# Nanobody mutations at the interface with Immunity protein 10

The target was Immunity protein 10 from Streptomyces, possibly a single domain of it.

Target sequence: MSNAVNRPEWLVRVVAVQENVPDSCFIVGIAEDEYGEGRYLTLQSGLEEPGEQERRLGLDSYCVVNETGGVHYGGIESVALSADQISFRFTSEAVGALSLPDQEMTLDIAPGSDVQNLRDGLRRVLTYGNPDKFPAELHI

Starting nanobody, numbered sequentially along the chain: QVQLVESGGGLVQAGGSLRLSCAASGFTFSISLMAWYRQAPGKEREWVAAIIGEDDVTKYADSVKGRFTISRDNAKNTVYLQMNSLKPEDTAVYYCYVKTRGEYWGQGTQVTVSA

In silico complex, binder last:
């Protein structure tokens, strides 16, 4: 359905925030499809602060993964979250790595989604590790 | 025009305290990433403490955790670094930093901790 006044790229129907202890990572995910067949964005971090080796290799931040198979460490310049919408601004490098159509992405969030858990997860994952890769602005 | 002006540096005995201030303007202060970095003679610049977002999420380097506290006062557009239990290895030039649509640095303020 096309609504010319407000054109979010896709609707967030799934919010997942969880620790994956076997893989030693923390995951914040949003997706359009409950069965994993659509678009998604996941942000991942370690469960513990990065060590010397991770810093040396540039693995000392969250990473962003999406449905195109792209993986990028850092790359989010800003995030804004409200009760019914989330907006991102990405670096040019992240746009390339994730095959995004634009540096800015705005998504509606389906009613009944666990927005508070999403907010708490984003605060944690986006401030993992190296401050040089944190967003410049965080409005959540 | 982003402007950052540090103050509060000086000479202090080991175990003492100092409070650094950074007066800031020219950007959306309350949501921006702000940080303190330091550079000791012969060493690379390193981050010390960072603060971001409306809820003031804070992060610290391991070497200062428990001794230093970053905070900010949005009404005064000022970021602080409270430095307690200072050690000679904390001797460095301390720089205020903001990341917005670019990276901006203050002029630096010298902190010297005598044994």
């Amino acid at each position: 359905m096309s609504n010319a006044v407000n054109r979010p790229e896709w609707l967030v129907r799934v919010v997942a925030v969880q620790e994956n202890v076997p893989d030693s990572c923390f995951i914040v995910g949003i997706a359009e499809d409950e069965y994993g067949e659509g678009r998604y964005l996941t942000l991942q971090s370690g469960l513990e602060e990065p060590g010397e080796q991770e810093r040396r290799l540039g693995l000392d931040s969250y990473c962003v993964v999406n449905e195109t198979g792209g993986v990028h460490y850092g790359g989010i310049e800003s995030v804004a979250l409200s009760a019914d919408q989330i907006s991102f601004r990405f670096t040019s490098e992240a746009v390339g790595a994730l095959s995004l159509p634009d540096q800015e992405m705005t998504l509606d969030i389906a009613p009944g989604s666990d927005v508070q858990n999403l907010r708490d997860g984003l605060r944690r994952v986006l401030t993992y590790g190296n401050p040089d890769k944190f967003p410049a602005e965080l409005h959540i | 025009q982003v402007q950052l002006v540090e103050s509060g540096g000086g000479l202090v005995q080991a175990g003492g305290s100092l409070r650094l201030s950074c007066a800031a303007s020219g950007f959306t202060f309350s949501i921006s990433l702000m940080a303190w970095y330091r550079q000791a003679p012969g060493k690379e610049r390193e981050w010390v403490a960072a603060i971001i977002g409306e809820d003031d999420v804070t992060k610290y380097a391991d070497s200062v955790k428990g001794r230093f506290t970053i905070s900010r006062d949005n009404a005064k557009n000022t970021v602080y670094l409270q430095m307690n239990s200072l050690k000679p290895e904390d001797t460095a030039v301390y720089y205020c930093y903001v990341k917005t649509r670019g990276e901006y640095w203050g002029q630096g303020t010298q902190v010297t901790v005598s044994a």

All structures, and all judgements of whether binding rose or fell, were computed rather than measured.

## The CDR loops along the target's C-terminal region

The first trial introduced G53R/T100S. In the binder, Gly53 of CDR2 had grazed target Leu138, and Thr100 of CDR3 had grazed target Ala136 and Glu137. Predicted binding was greatly weakened relative to the starting design, which was retained. No reliable pose emerged. Arginine may have been too large for the space, although the two mutations were not separated.

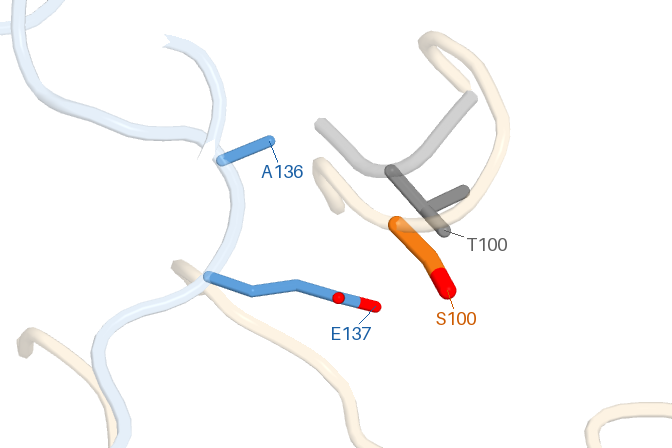
T100S near target Ala136 and Glu137, with the variant laid onto the earlier pose (old side chain gray, new one orange, target residues blue). These views use one predicted model apiece and draw its polar contacts as dashes; the text goes by what most predictions agree on, which may be fewer bonds.

Trial 2 made V57I in CDR2, where the valine had rested against target Thr127. Predicted binding improved, and this became the best design so far. Ile57 packed against target Arg123 instead, while binder Lys59 lost its salt bridge to target Glu49. The extra methyl group probably helped it reach the nonpolar stem of the arginine.

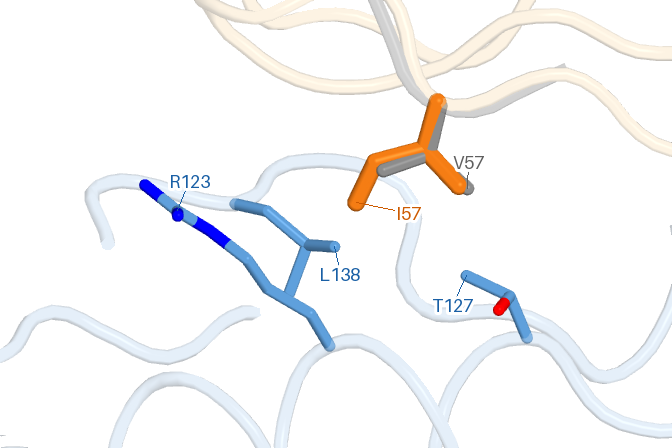
V57I with target Arg123, Thr127 and Leu138.

Trial 3 combined L33V/D55G/R101K. Binder Leu33, in CDR1, had packed against target Phe134 and Ala136 and shared a backbone hydrogen bond with the latter. Binder Asp55 had formed a salt bridge with target Arg123, and binder Arg101 had lain near the like-charged target Arg89. The computed outlook was strongly negative, and the variant was dropped. It could not be placed with confidence, perhaps because it shortened a hydrophobic contact and removed a salt bridge while keeping the positive charge at 101.

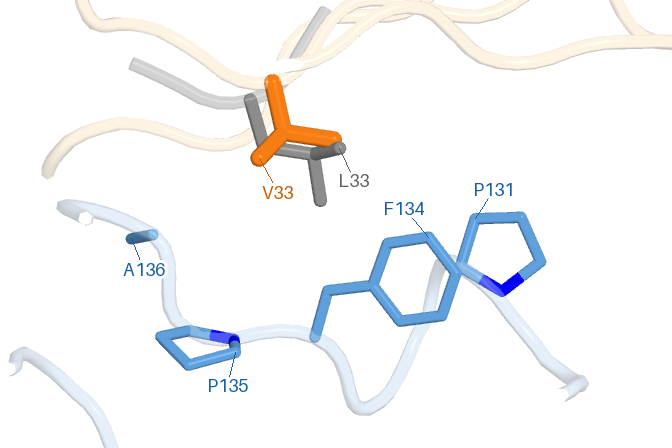
L33V with target Pro131, Phe134 and Ala136.

Trial 4 replaced the isoleucine lying against target Arg123, through I57T. The mutation was predicted to compromise affinity, so Ile57 stayed. The pose became uncertain. Threonine is branched like valine and isoleucine but carries a hydroxyl, suggesting that this site preferred a fully nonpolar side chain.

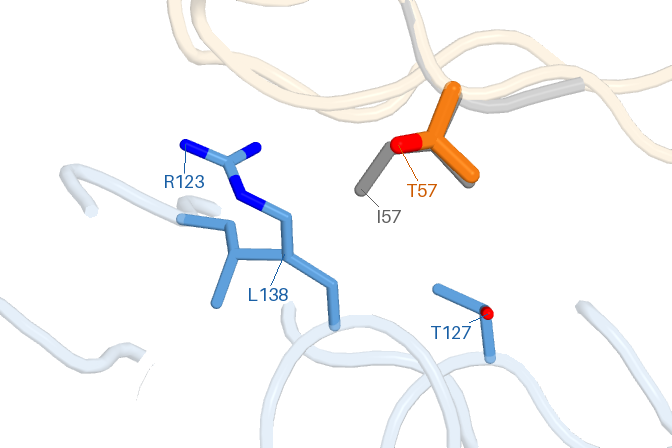
I57T with target Arg123, Thr127 and Leu138.

Trial 5 applied L33D/K59Q/R101P. Binder Leu33 and Arg101 had kept their earlier neighbours, while binder Lys59 had packed against target Thr127 and Phe134 and hydrogen-bonded to the Thr127 backbone. In the model, the variant fell far short of the best design so far and was discarded. No dependable pose was found. A carboxylate beside a phenyl ring was a plausible cause, though the lost lysine or the rigid proline could also have contributed.

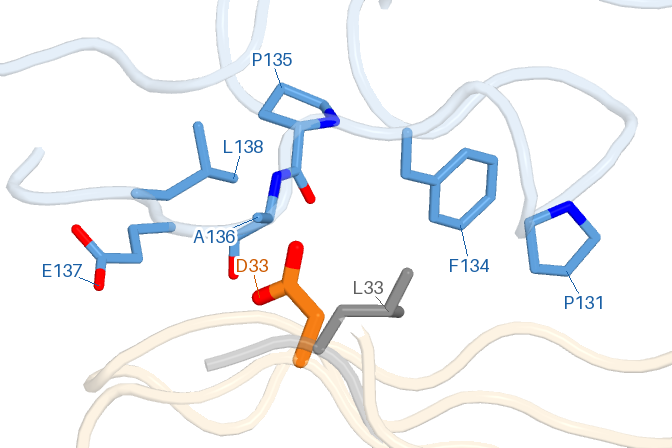
L33D near target Phe134 and Ala136, with the variant laid onto the earlier pose.

## The CDR2 turn and its neighbours

Trial 6 introduced G53A/E54G/E103H. Binder Gly53 had only brushed target Leu138, binder Glu54 had by then only brushed Leu138 and His139, and Glu103 of CDR3 had no stable partner. With these mutations in place, predicted affinity was much higher, and all were carried forward.

Ala53 formed backbone hydrogen bonds with target Ala136 and Leu138 and packed against Glu137. Gly54 stayed in marginal contact, and His103 lay against target Asp132. Elsewhere in the binder, framework Tyr37 gained hydrogen bonds to target Asn130 and the Asp132 backbone, and Ile52 reached target Phe134. Binder Ile31 lost its backbone bond to Leu138, and Lys99 its packing on Ala136. Small residues may have let CDR2 settle against the target's strand, and removing two glutamates may have eased repulsion from its Asp132 and Glu137. No mutation could be credited alone.

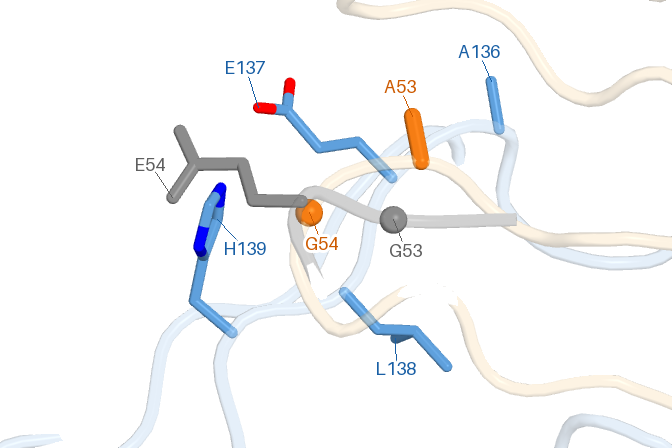
G53A/E54G with target Ala136, Glu137, Leu138 and His139, with the old binder laid onto the new pose.

Trial 7 made K59W, replacing a lysine that had hydrogen-bonded to the backbone of target Thr127 and touched Phe134. Predicted binding weakened sharply, and Lys59 was kept. The model gave no trustworthy pose, possibly because a rigid indole could not follow the path of the slender, flexible lysine.

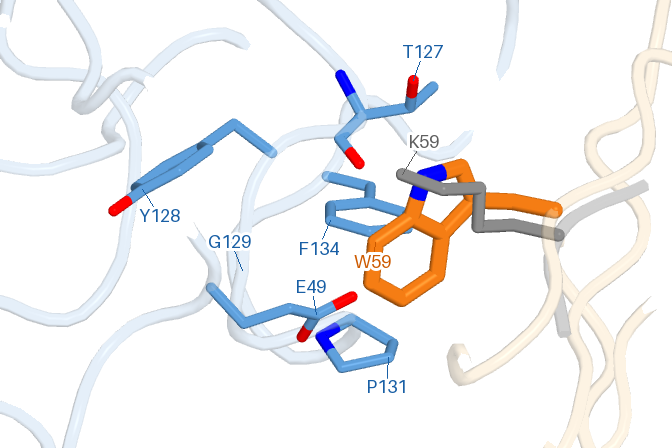
K59W with target Glu49, Thr127 and Phe134.

Trial 8 combined I31T/L33N/G54D. In the binder, Ile31 had packed against target Glu137, Leu33 against target Phe134 and Ala136, and Gly54 had skimmed target Glu137 to His139. Computed binding deteriorated greatly, and the set was rejected. The complex could not be modelled reliably. A polar amide at a hydrophobic contact and a new acid near target Glu137 were both plausible liabilities.

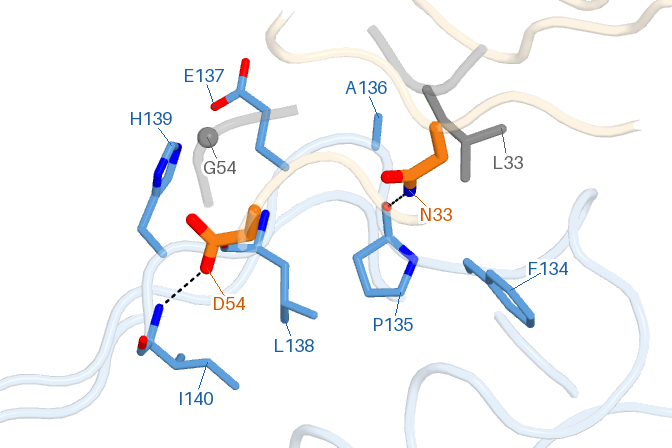
L33N/G54D along the target from Phe134 to Ile140.

Trial 9 applied L33E/D55T. Binder Leu33 had still lain against target Phe134 and Ala136. Binder Asp55 had come to pack on target Leu138 and His139, sharing a backbone hydrogen bond with Leu138 and also bonding to the Ile140 backbone. The predicted outlook was much poorer, and neither mutation was kept. No pose was well defined. Glutamate probably suited the nonpolar patch badly, and threonine may have failed to reproduce the aspartate's bonding.

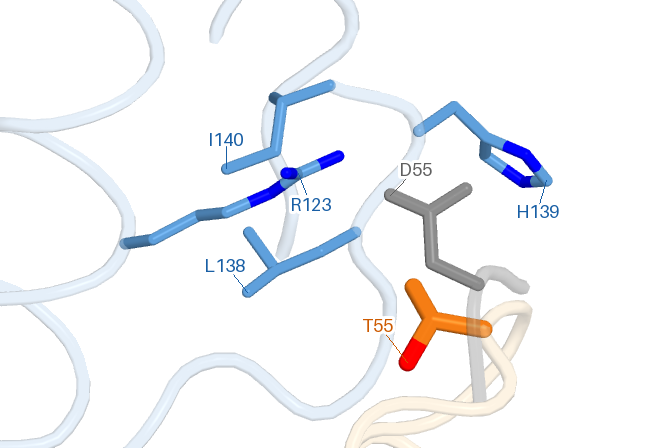
D55T near target Arg123, Leu138, His139 and Ile140, with the variant laid onto the earlier pose.

Trial 10 introduced G54I/D55S/K99N. Binder Gly54 and Asp55 had lain along the target's last residues, while Lys99 of CDR3 had packed on target Asp132 and hydrogen-bonded to the backbones of Asp132 and Phe134. The mutations were predicted to reduce affinity severely and were dropped. With no secure pose, crowding of the turn could not be distinguished from loss of the lysine's reach or the aspartate's charge.

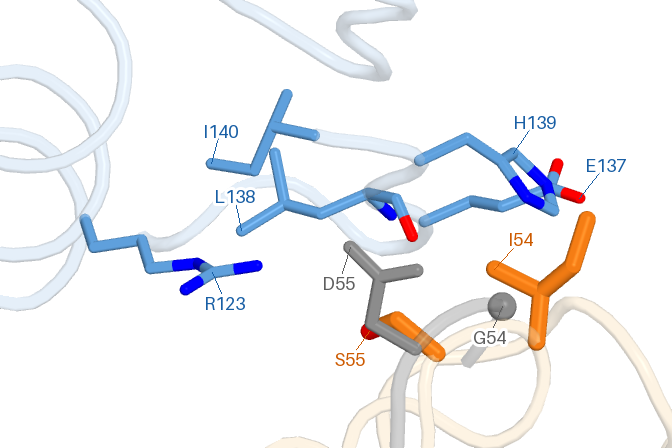
G54I/D55S near target Arg123 and Glu137 to Ile140, with the variant laid onto the earlier pose.

Trial 11 made D55M alone, at the aspartate that had contacted target Leu138, His139 and Ile140. Modelled binding fell far below that of the best design so far, so Asp55 remained. The pose was again unreliable. Together with the glycine, threonine and serine variants, this suggested that the site favored a short carboxylate, able to hydrogen-bond and to complement nearby target Arg123.

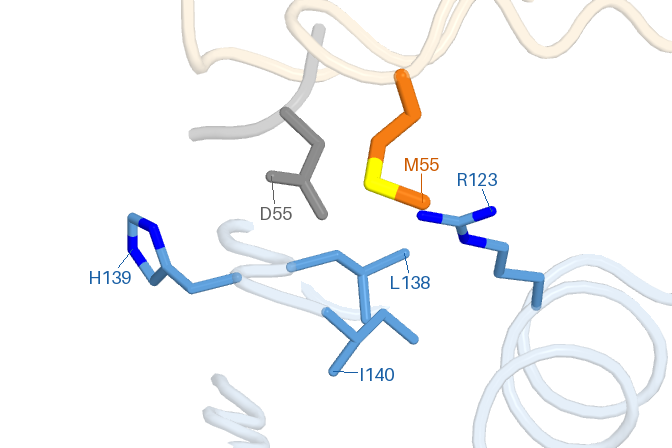
D55M with target Arg123, Leu138, His139 and Ile140.

Trial 12 combined S32A/G54D/T100I. Binder Ser32 had grazed target Ala136, Gly54 had lightly touched target Glu137 to His139, and Thr100 had no steady contact. Expected affinity was much lower, and the variant was set aside. No convincing pose resulted. Such faint contacts explained little, but G54D had also featured in trial 8, consistent with the turn preferring glycine.

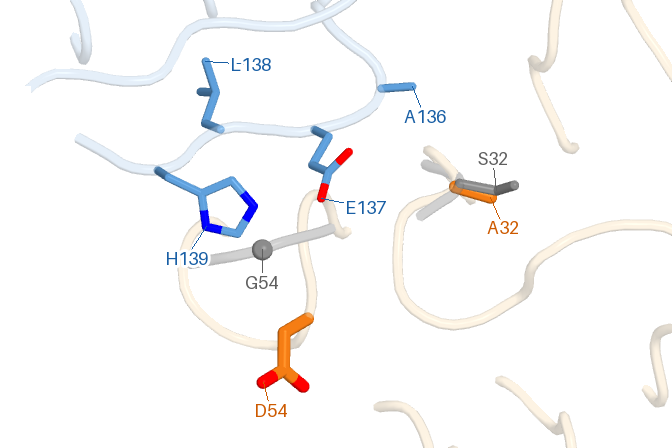
S32A/G54D near target Ala136 to His139, with the variant laid onto the earlier pose.

## Side chains around target Phe134 and Glu137

Trial 13 applied I52L/G54E/K59L. Binder Ile52 had packed against target Phe134, Glu137 and Leu138, Gly54 had skimmed the target's strand, and Lys59 had touched target Phe134 and the Thr127 backbone. Predicted binding was greatly weakened, and nothing was carried forward. The binder could not be confidently positioned. Altered branching at 52, an acid at 54 and the missing amine at 59 could each have mattered.

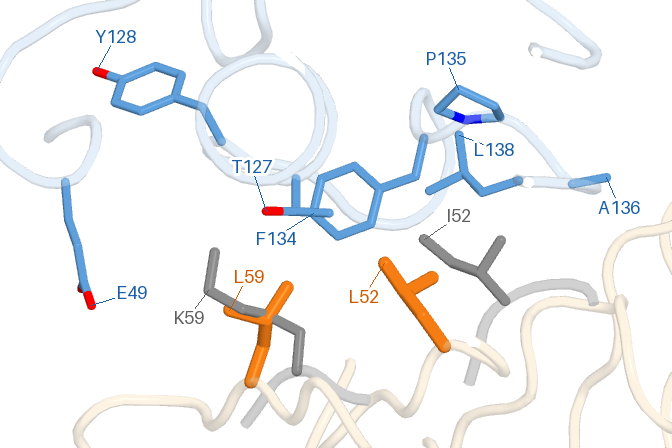
I52L/K59L with target Thr127, Phe134 and Leu138.

Trial 14 made L33F, at the leucine lying against target Phe134 and Ala136. Computed binding deteriorated markedly, and Leu33 was retained. Phe33 kept both partners and added target Pro131, but binder Ala50 lost its packing on Pro131, and binder Tyr37 lost its bonds to target Asn130 and the Asp132 backbone. The ring apparently displaced this target segment from the nanobody's surface. Given the smaller and polar replacements in earlier trials, both size and hydrophobicity seemed to matter here.

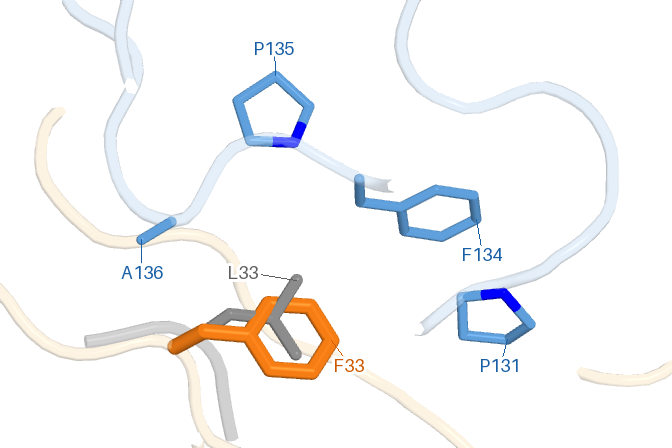
L33F with target Pro131, Phe134, Pro135 and Ala136.

Trial 15 introduced I31T/T58I. Binder Ile31 had packed against target Glu137, whereas Thr58 of CDR2 had no lasting contact. The predicted outlook was positive, and the variant became the best design so far. Thr31 still packed against Glu137, and Ile58 remained without a partner, so the contacts did not explain the gain. Threonine may have been a better neighbour for a carboxylate, or Ile58 may have steadied the binder's own strand.

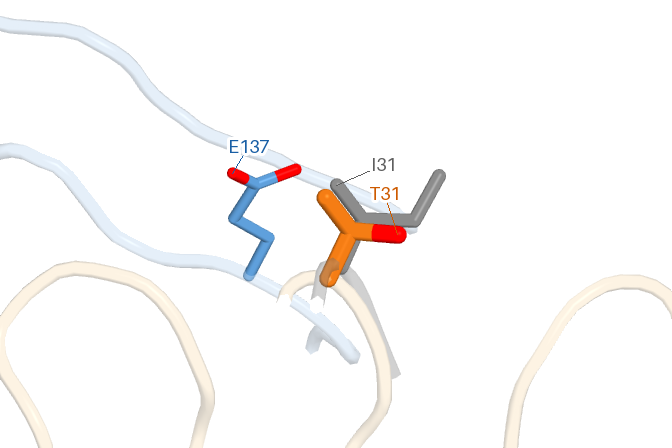
I31T with target Glu137.

Trial 16 made I52F, where the isoleucine had touched target Phe134, Glu137 and Leu138. The mutation was predicted to compromise affinity heavily and was rejected. Phe52 exchanged Glu137 for target Thr127, binder Thr31 left Glu137, and binder Leu33 and Ala53 lost their backbone bonds to target Ala136. Binder Trp47 met target Gly129, while binder Asp62 came against the like-charged target Glu49. The larger ring probably tilted the nanobody away from its backbone pairing.

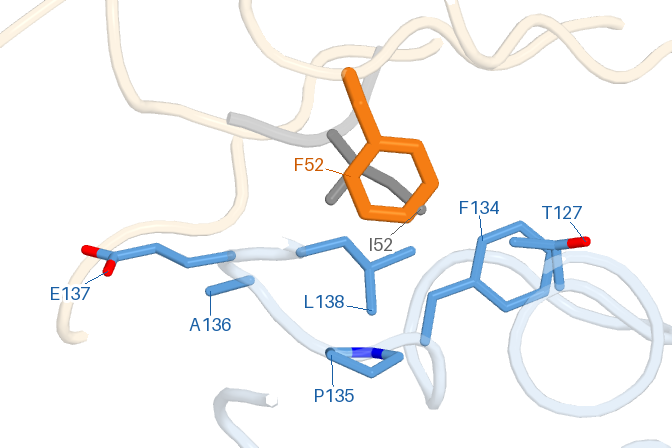
I52F with target Thr127, Phe134, Ala136, Glu137 and Leu138.

Trial 17 restored starting residues through T31I/A53G/G54E. Binder Thr31 and Ala53 had packed against target Glu137, Ala53 had made backbone bonds to target Ala136 and Leu138, and Gly54 had made only light contact. The variant's predicted binding lagged far behind the best design so far, and it was discarded.

Ile31 still touched Glu137, but Gly53 and Glu54 merely grazed Leu138. Binder Ile52 lost target Phe134 and Glu137, and binder Asp55 lost its backbone bond to Leu138. New contacts from binder Leu33 to target Pro131, Lys99 to Ala136 and Asp55 to Arg119, the last a salt bridge, evidently did not compensate. Since Ile31 had been compatible with the gain in trial 6, the changes at 53 and 54 were the likelier cause.

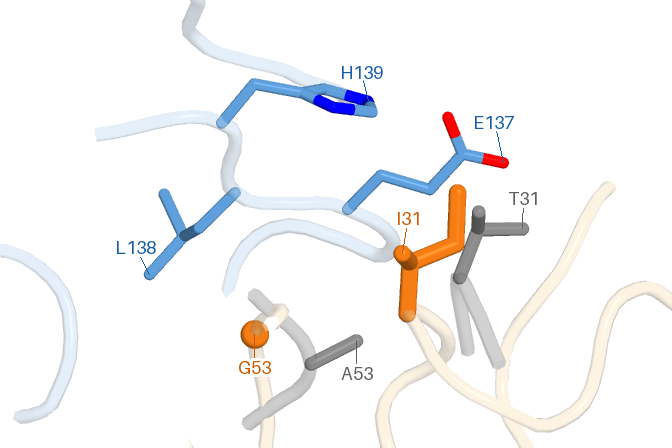
T31I/A53G with target Glu137, Leu138 and His139, with the old binder laid onto the new pose.

## The interface as a whole

The best design overall came from trial 15 and carried I31T/G53A/E54G/V57I/T58I/E103H. Its interface was modelled with confidence, and it was predicted to bind far better than the starting nanobody.

Final sequence: QVQLVESGGGLVQAGGSLRLSCAASGFTFSTSLMAWYRQAPGKEREWVAAIIAGDDIIKYADSVKGRFTISRDNAKNTVYLQMNSLKPEDTAVYYCYVKTRGHYWGQGTQVTVSA

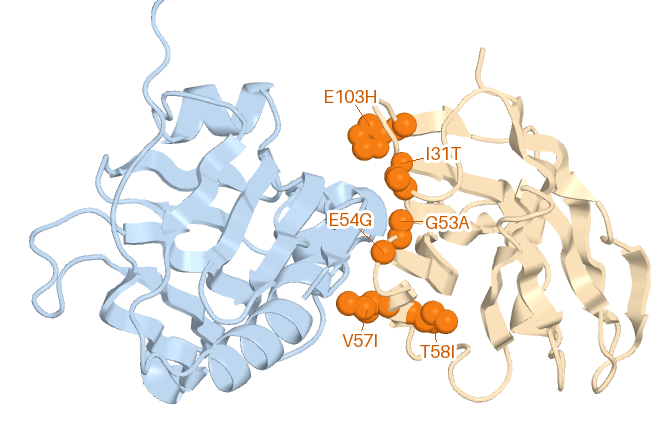
The final complex, with the target pale blue, the binder pale orange and side chains that differ from the start as orange spheres.

The predictions favored a binder fitted closely to the target's C-terminal stretch, with backbone hydrogen bonds to Ala136 and Leu138. On the binder, this meant medium aliphatic side chains at Leu33, Ile52 and Ile57, against target Phe134, Leu138 and the stem of Arg123. It also meant a compact Ala53 and Gly54 turn, followed by Asp55, which bonded to the end of the target chain and formed a salt bridge with Arg123.

Around this core, binder Lys59 lay against target Thr127 and Phe134, and Thr31 against Glu137. Binder Trp47 and Ala50 covered target Pro131, while Tyr37, Tyr97, Lys99 and His103 surrounded target Asp132, although none of these six was varied alone.

The predictions most directly disfavored aromatic rings at binder positions 33, 52 and 59, threonine at 57 and methionine at 55. On the weaker evidence of combined mutations, they also argued against polar or shorter residues at 33, arginine at 53, and acidic or bulky residues at 54.